A leucine on a helix of the target, a phospholipid-binding protein of the PBP family, offers a hydrophobic knob around which an 84-residue minibinder gathers its side chains. Nearby target loops add acidic groups and more nonpolar surface. All structures and binding effects described here are computed predictions, and none is an experimental measurement.

Target sequence: MKISSTGIVNGKIEDRFGKRGNEFFEGKIATRSLPFKIEAAPVGTRSFAFVLEDKDAVPVCGYSWIHWVGANLTRGEVAENESRMATDFVQGATSWSGLIYKMDRLATSFYGGMAPPDKAHVYELHVYALDTLLELEPGFYMNELYKQMEGHILGCATLKGVYDA

Starting binder sequence: GSGSPEEDERMNRRINAAIEAANEVLRREYGPRGPRLSPAQKRRNTRTIEAVIRFLDRAAAEGFASPRLEALLIIARQFLRRRR

Predicted structure:
Amino acid sequence: MKISSTGIVNGKIEDRFGKRGNEFFEGKIATRSLPFKIEAAPVGTRSFAFVLEDKDAVPVCGYSWIHWVGANLTRGEVAENESRMATDFVQGATSWSGLIYKMDRLATSFYGGMAPPDKAHVYELHVYALDTLLELEPGFYMNELYKQMEGHILGCATLKGVYDA
Amino acid sequence: GSGSPEEDERMNRRINAAIEAANEVLRREYGPRGPRLSPAQKRRNTRTIEAVIRFLDRAAAEGFASPRLEALLIIARQFLRRRR
């Protein structure tokens, strides 16, 4: 299984997908979601789940920053800016609803763009091919996702990109 | 808010209940049982989402707009577009 993105050029995530873009929720969170494509999914794949996270945030705030969580995607491609426009997959809580910003969980259960505060960070898009759909509601937590994926993962792949401070 | 604090609290509880009802529909519809729902169950679920949208639109117009309410409207309208 192979993951690619037209939003990542020479290993760098384009400015518009993060804090140097010009589309924001509440003046804080960049909203233009990163596109990606899934190829060569395992036979028997019925859905995809995905997690976009920033592990380089751990030295900054104590934990990995969750930028985007999705499940029940039944197609091999997500176009640019689909997070707030998509009609066919469910999205979960990002770290903006956590203790640092305490924003509303449902309102921040969409893609939140890259915003490294100190230096360039490496962002990781983990994609899981599953043999089932999952029973999740909008605003679901990442731990619910991983619990429901147990025993259903047919394959996974990770796409990485760098976003400058 | 548009009324007394007590009236505002009742409206907020109704808003949250509507959001929860919509989320339950979405959990069933997007999940593993969604493809197996009967036409009658799908019609009931669609009517529930439509009713939630109407209620939340009215609540927003009456001064109860919030980020949470607007997020649910986005999600619920996405669901109806998929259904059509």
């Amino acid at each position: 299984m192979k993951i690619s993105s037209t939003g990542i050029v020479n290993g760098k995530i384009e400015d518009r997908f993060g804090k140097r873009g010009n589309e924001f929720f509440e003046g804080k969170i960049a909203t233009r979601s990163l596109p990606f494509k899934i190829e060569a999914a395992p036979v028997g794949t019925r859905s995809f789940a995905f997690v976009l996270e920033d592990k380089d945030a751990v030295p900054v705030c104590g934990y990995s920053w969750i930028h985007w969580v999705g499940a029940n995607l039944t197609r091999g491609e997500v176009a640019e800016n689909e997070s707030r426009m998509a009609t066919d997959f469910v999205q979960g809580a990002t770290s903006w609803s956590g203790l640092i910003y305490k924003m509303d969980r449902l309102a921040t259960s969409f893609y939140g763009g890259m915003a490294p505060p100190d230096k360039a960070h490496v962002y990781e898009l983990h994609v899981y091919a599953l043999d089932t759909l999952l029973e999740l509601e909008p605003g679901f937590y990442m731990n619910e996702l991983y619990k429901q994926m147990e025993g259903h993962i047919l394959g996974c792949a990770t796409l990485k990109g760098v976003y400058d401070a | 808010g548009s009324g007394s604090p007590e009236e505002d609290e009742r409206m907020n509880r109704r808003i949250n209940a509507a959001i929860e009802a919509a989320n339950e529909v979405l959990r069933r519809e997007y999940g593993p049982r969604g493809p197996r729902l009967s036409p009658a169950q799908k019609r009931r679920n669609t009517r529930t989402i439509e009713a939630v949208i109407r209620f939340l639109d009215r609540a927003a117009a009456e001064g109860f707009a919030s980020p949470r309410l607007e997020a649910l409207l986005i999600i619920a309208r996405q669901f109806l577009r998929r259904r059509r």

In the starting design, which is the first running best, the binder's helix 3 surrounds target Leu106 with Arg68, Ala71, Leu72 and Ile75, and also runs along the target stretch from Arg84 to Asp88. Binder helix 1 and the loop after it lie against the target loop from Leu133 to Pro138. All mutations are in the binder.

## Candidate 1

Q: What does Arg27Tyr, in helix 1, do to the starting design?

A: It makes the design far less likely to bind, by the model. Arg27 lies along target Glu135, Leu136 and Glu137 and forms a salt bridge with Glu137. With tyrosine, no reliable pose emerges. A rigid, neutral ring probably suits this acidic loop less than a flexible, positive side chain.

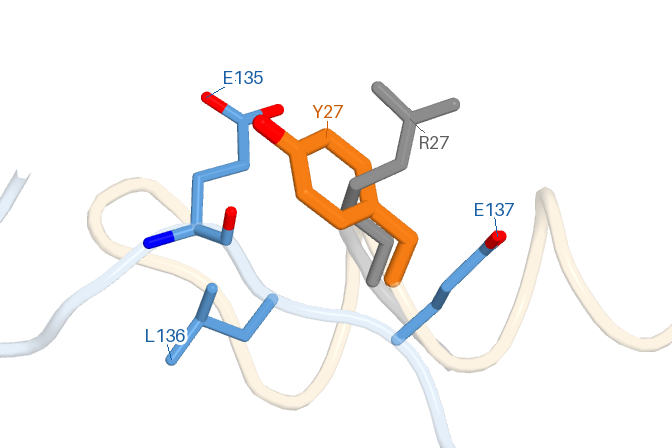
Arg27Tyr is overlaid on the earlier pose beside target Glu135, Leu136 and Glu137, with the old side chain gray, the new one orange and target residues blue. In every panel, a dashed line is a polar contact in that particular model; some don't hold up in repeat predictions, and the text doesn't count them.

## Candidate 2

Q: How does Tyr30Ile, further along helix 1, fare?

A: The predicted effect is negative. The backbone of Tyr30 hydrogen-bonds to target Asn72, whereas isoleucine only rests against Asn72 and Phe89. Elsewhere, binder Arg82 gains a salt bridge with target Asp88, and binder Ile74 loses touch with target Phe110. The lost interactions may outweigh the new ones, and Tyr30 stays.

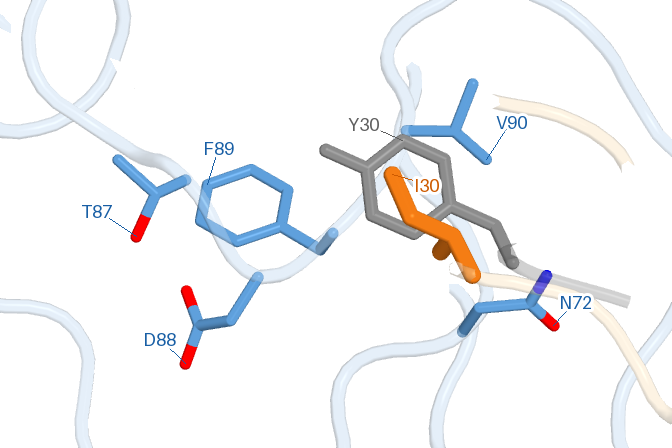
Tyr30Ile is shown with target Asn72, Asp88 and Phe89.

## Candidate 3

Q: What follows from Arg27Thr?

A: The modelled interface deteriorates sharply, and the binder cannot be placed with confidence. Threonine is short and uncharged, so it cannot reproduce the salt bridge to target Glu137. Since small and large replacements both do badly, arginine's reach and charge seem to matter more than bulk.

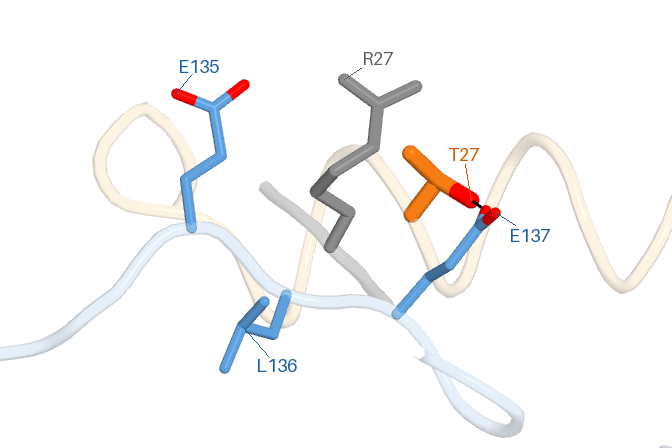
Arg27Thr is shown beside target Glu135, Leu136 and Glu137.

## Candidate 4

Q: What is the effect of Arg82Val, at the end of helix 3?

A: The design is more likely to bind, by the model. Valine touches target Asp88, as arginine does, and binder Gln78 gains a hydrogen bond to the backbone of target Ser83. The contact at position 82 does not explain the gain, though a smaller side chain may let the helix settle differently. This becomes the running best.

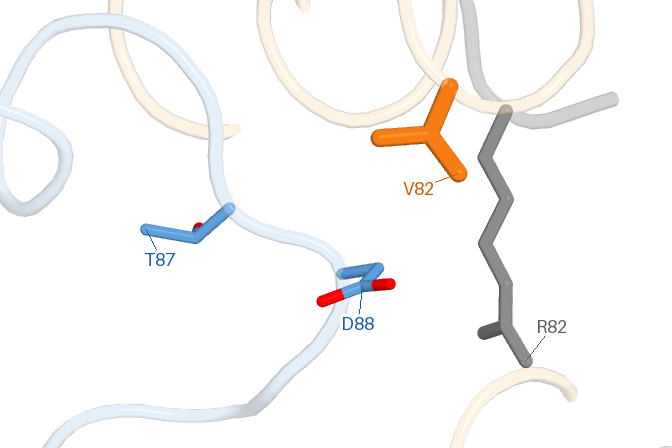
Arg82Val is shown next to target Thr87 and Asp88.

## Candidate 5

Q: With Val82 in place, what does Ile19Glu/Tyr30Ala do in helix 1?

A: The predicted effect is strongly negative, with no dependable pose. In the running best, Ile19 only grazes target Leu106, while Tyr30 bonds through its backbone to target Asn72 and leans on Asp88 and Phe89. Removing the ring or putting a charge near a leucine could each be costly, and this pair cannot separate them.

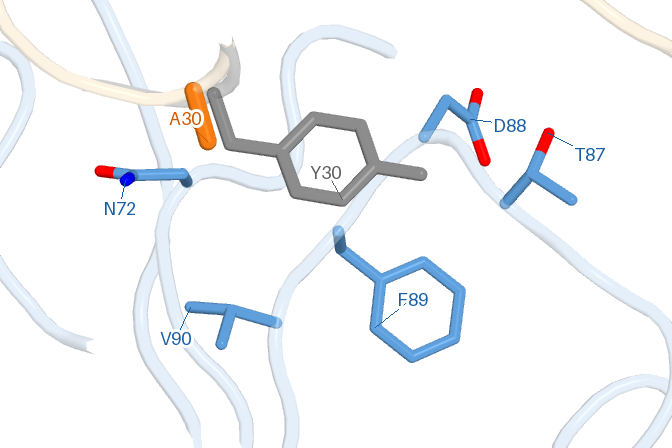
Tyr30Ala is shown with target Asn72, Asp88 and Phe89.

## Candidate 6

Q: How does Arg27Pro/Arg68Val, in helices 1 and 3, compare with the running best?

A: It is much less likely to bind, by the model, and its placement is uncertain. Proline removes the salt bridge to target Glu137 and tends to disrupt helices. Valine lacks the length with which Arg68 meets target Asp104 and Leu106. Given the earlier results, losing Arg27 could be enough.

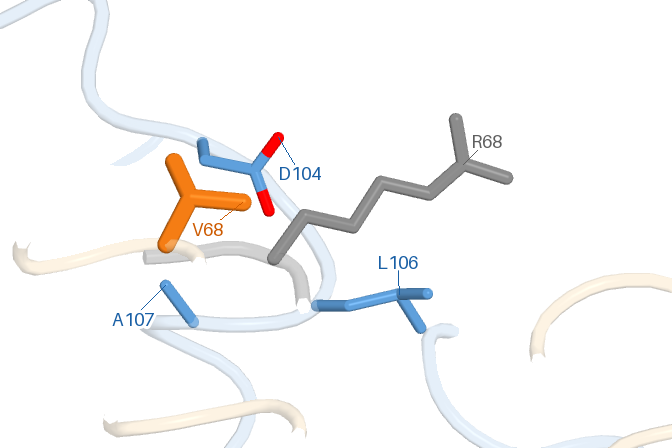
Arg68Val is shown near target Asp104, Leu106 and Ala107.

## Candidate 7

Q: What happens with Leu72Tyr, in helix 3?

A: The modelled interface deteriorates greatly. Leu72 makes a nonpolar contact with target Leu106, and the tyrosine variant finds no convincing pose. A larger ring with a polar hydroxyl may not fit where the leucines meet.

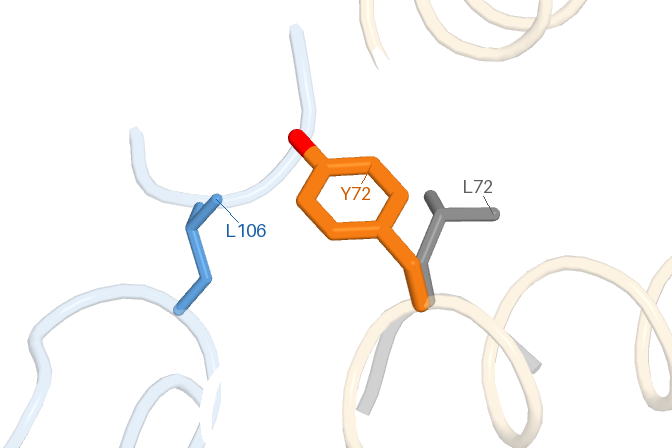
Leu72Tyr is shown against target Leu106.

## Candidate 8

Q: What does the pair Arg27Met/Arg68Ile do?

A: Its predicted effect is large and negative, leaving the binding mode unresolved. Methionine keeps much of Arg27's length but has no charge for target Glu137, while isoleucine shortens the side chain facing target Asp104 and Leu106. Losing positive charge near acidic residues is a plausible cause, although neither mutation is isolated.

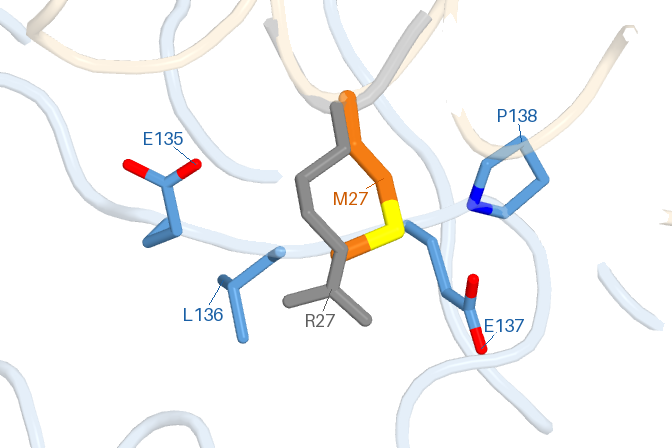
Arg27Met is overlaid on the earlier pose along target Glu135 to Pro138.

## Candidate 9

Q: How does the design respond to Pro32Ser, in the loop after helix 1?

A: By the model, it becomes far less likely to bind. Pro32 sits against target Leu133, Leu134 and Glu135, and with serine no trustworthy complex appears. Proline offers a nonpolar ring and restrains the backbone, so serine probably costs both packing and loop shape.

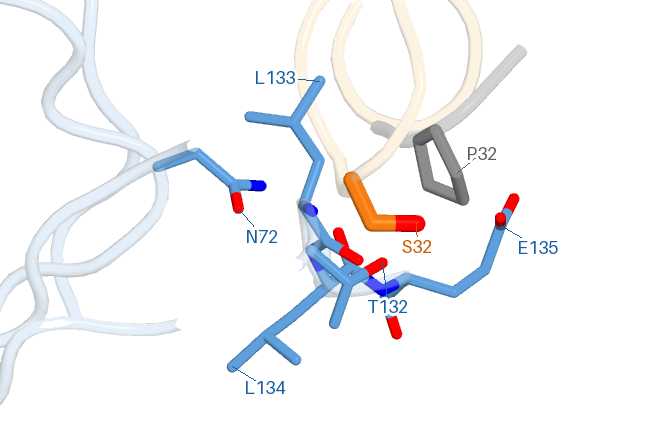
Pro32Ser is overlaid on the earlier pose near target Leu133, Leu134 and Glu135.

## Candidate 10

Q: What comes of Leu26Tyr/Pro32Val, in helix 1 and the following loop?

A: The modelled interface deteriorates severely, and no clear pose remains. Leu26 rests on target Pro138, where tyrosine may be too bulky. Valine keeps position 32 nonpolar for target Leu133 but lacks proline's backbone restraint. Either mutation could be responsible.

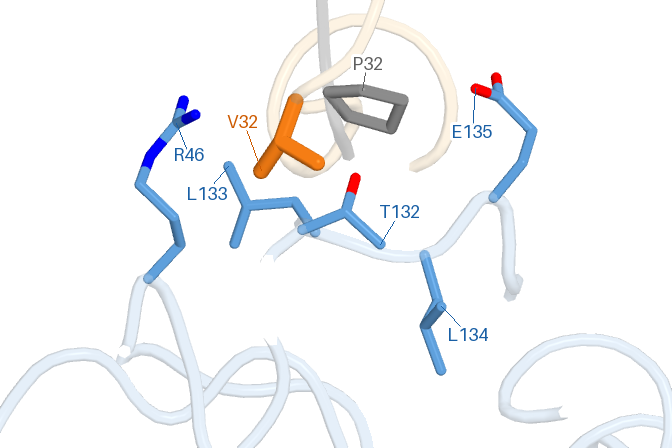
Pro32Val is overlaid on the earlier pose with target Arg46 and Thr132 to Glu135.

## Candidate 11

Q: What is the result of Ile75Thr, in helix 3?

A: The predicted effect is strongly negative. Ile75 spans a hydrophobic patch formed by target Leu106, Phe110 and Pro138, and the variant cannot be positioned reliably. Threonine is similarly branched but smaller and polar, so it likely underfills the patch and brings a hydroxyl into nonpolar surroundings.

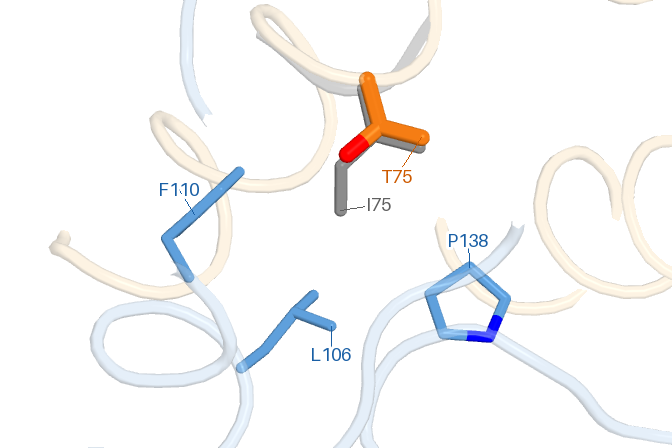
Ile75Thr is overlaid on the earlier pose among target Leu106, Phe110 and Pro138.

## Candidate 12

Q: How does Gln78Met, a turn further along helix 3, fare?

A: It is less likely to bind, by the model. Gln78 hydrogen-bonds to the backbone of target Ser83 and Arg84, and also to Thr87. Methionine lies along target Arg84 to Thr87 and has a backbone hydrogen bond to Thr87, but the bonds to Ser83 and Arg84 disappear. This stretch appears to prefer an amide to packing alone.

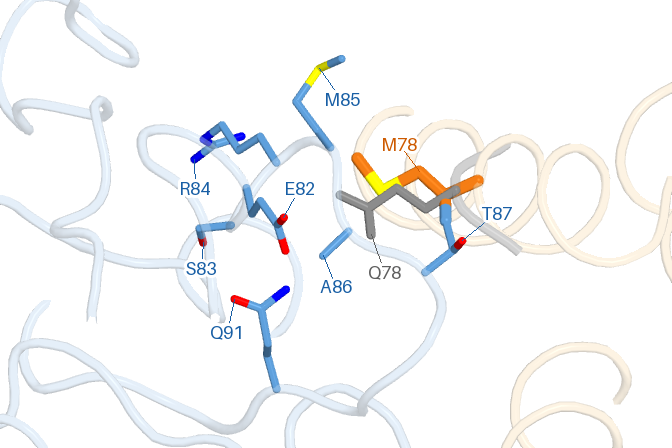
Gln78Met is shown with the target stretch from Glu82 to Thr87.

## Candidate 13

Q: What does Arg81Val, late in helix 3, change?

A: The predicted effect is roughly neutral. Arg81 hydrogen-bonds to the backbone of target Met85, while valine makes no persistent contact with the target. That bond seems to add little, perhaps because water competes for it. The running best keeps Arg81.

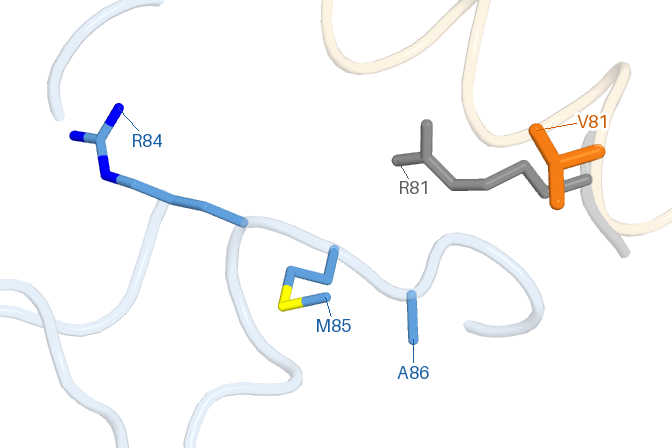
Arg81Val is shown beside target Arg84, Met85 and Ala86.

## Candidate 14

Q: What happens with Leu26Val/Arg68Leu?

A: The design is much less likely to bind, by the model, and has no settled pose. Valine may fall short of target Pro138, which Leu26 reaches, and it favors helices less. Leucine removes Arg68's charge near target Asp104. Their separate shares are unknown.

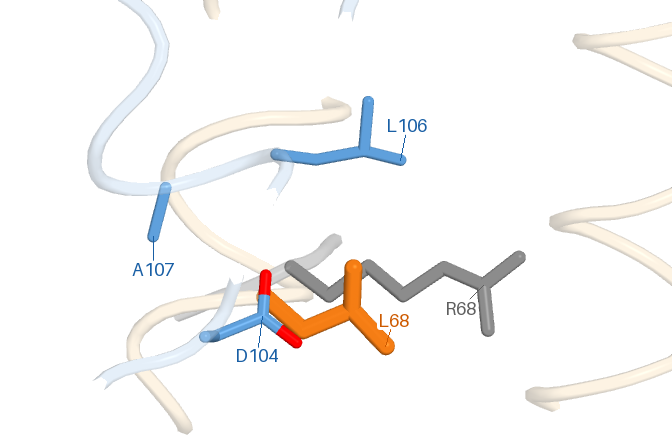
Arg68Leu is shown near target Asp104, Leu106 and Ala107.

## Candidate 15

Q: What comes of Ile74Gln/Gln78Asn, on neighboring turns of helix 3?

A: The modelled interface improves. Ile74 lies against target Arg84 and Phe110, whereas Gln74 hydrogen-bonds to the Arg84 backbone. Asn78 keeps the bond to that backbone and the contact with target Met85, and trades bonds to Ser83 and Thr87 for one to the Ala86 backbone. Binder Tyr30 also gains contact with target Thr87.

The paired amides plausibly match this stretch of target backbone well, though neither can take the credit alone. Both join Val82 in the new running best.

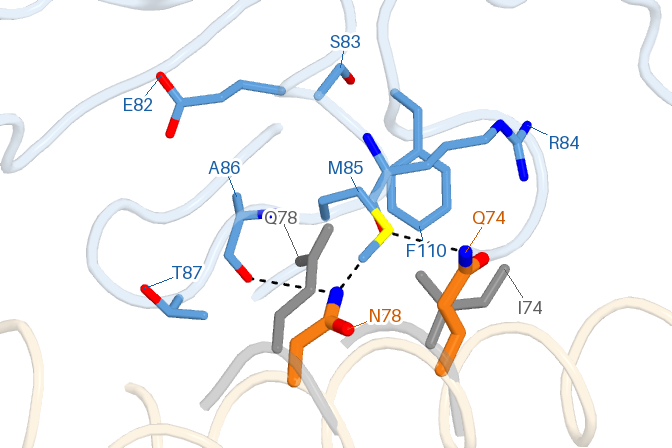
Ile74Gln/Gln78Asn is shown with target Glu82 to Thr87 and Phe110.

## Candidate 16

Q: On this running best, what does Arg27Tyr/Pro32Val do?

A: The predicted effect is strongly negative, and no credible pose is found. Arg27 now lies along target Glu135 to Glu137 without the salt bridge, and Pro32 still meets target Leu133 to Glu135. Both positions are sensitive to single mutations in earlier candidates, so both may contribute.

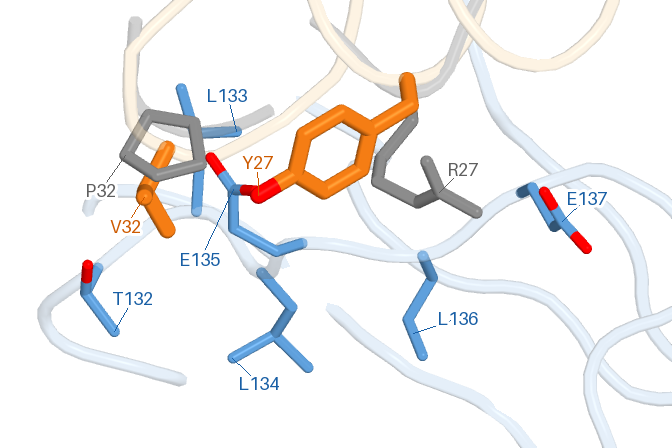
Arg27Tyr/Pro32Val is overlaid on the earlier pose along target Thr132 to Glu137.

## Candidate 17

Q: How does Arg27His/Leu72Val compare with the running best?

A: The modelled interface deteriorates sharply, leaving the binder's position in doubt. Histidine is shorter than arginine and mostly neutral, probably a poor match for target Glu135 and Glu137. Valine may not reach target Leu106 as Leu72 does, but its own effect is untested.

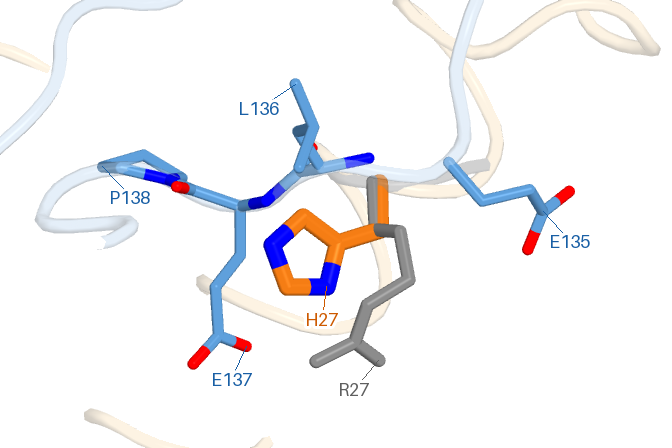
Arg27His is overlaid on the earlier pose beside target Glu135 to Pro138.

## What the target wants

The best design overall is candidate 15, carrying Ile74Gln/Gln78Asn/Arg82Val. It is far more likely to bind than the starting design, by the model, and its interface is predicted with confidence.

Final binder sequence: GSGSPEEDERMNRRINAAIEAANEVLRREYGPRGPRLSPAQKRRNTRTIEAVIRFLDRAAAEGFASPRLEALLQIARNFLRVRR

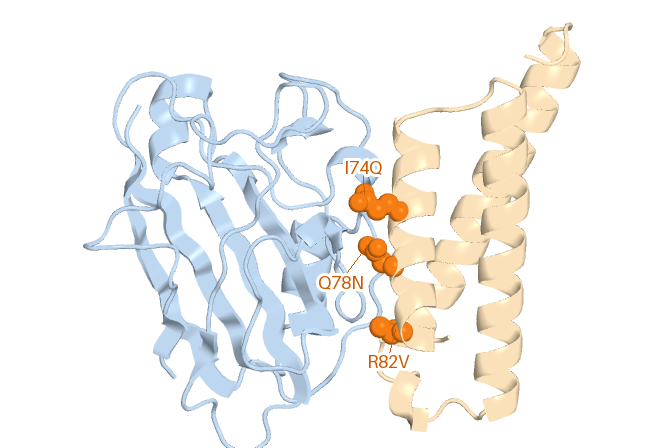
The final complex is shown with the target pale blue, the binder pale orange and the Ile74Gln/Gln78Asn/Arg82Val side chains as orange spheres.

On the hydrophobic patch of target Leu106, Phe110 and Pro138, the predictions favor aliphatic side chains, with binder Ile75 spanning the patch and Leu72 meeting the target leucine. Binder Leu26 and Arg68 flank them, though both are mutated only in pairs, so their importance is less certain.

Along the target loop from Leu133 to Glu137, the predictions favor a long, positive arginine at binder position 27 and a rigid proline at 32. Arg27 has no salt bridge in the final design, where binder Arg33 pairs with target Glu135, so its packing may matter as well as its charge. Near target Asn72, tyrosine is preferred to isoleucine at binder position 30.

Facing the target backbone from Arg84 to Ala86, the predictions favor hydrogen-bonding amides, with binder Gln74 and Asn78 taken together. Valine is preferred to arginine at binder position 82, while 81 tolerates either.

The changes to avoid, by the model, are replacing Arg27, loosening the loop at Pro32, putting a bulky ring at 72 or a small polar residue at 75, and trading the amide at 78 for a nonpolar side chain.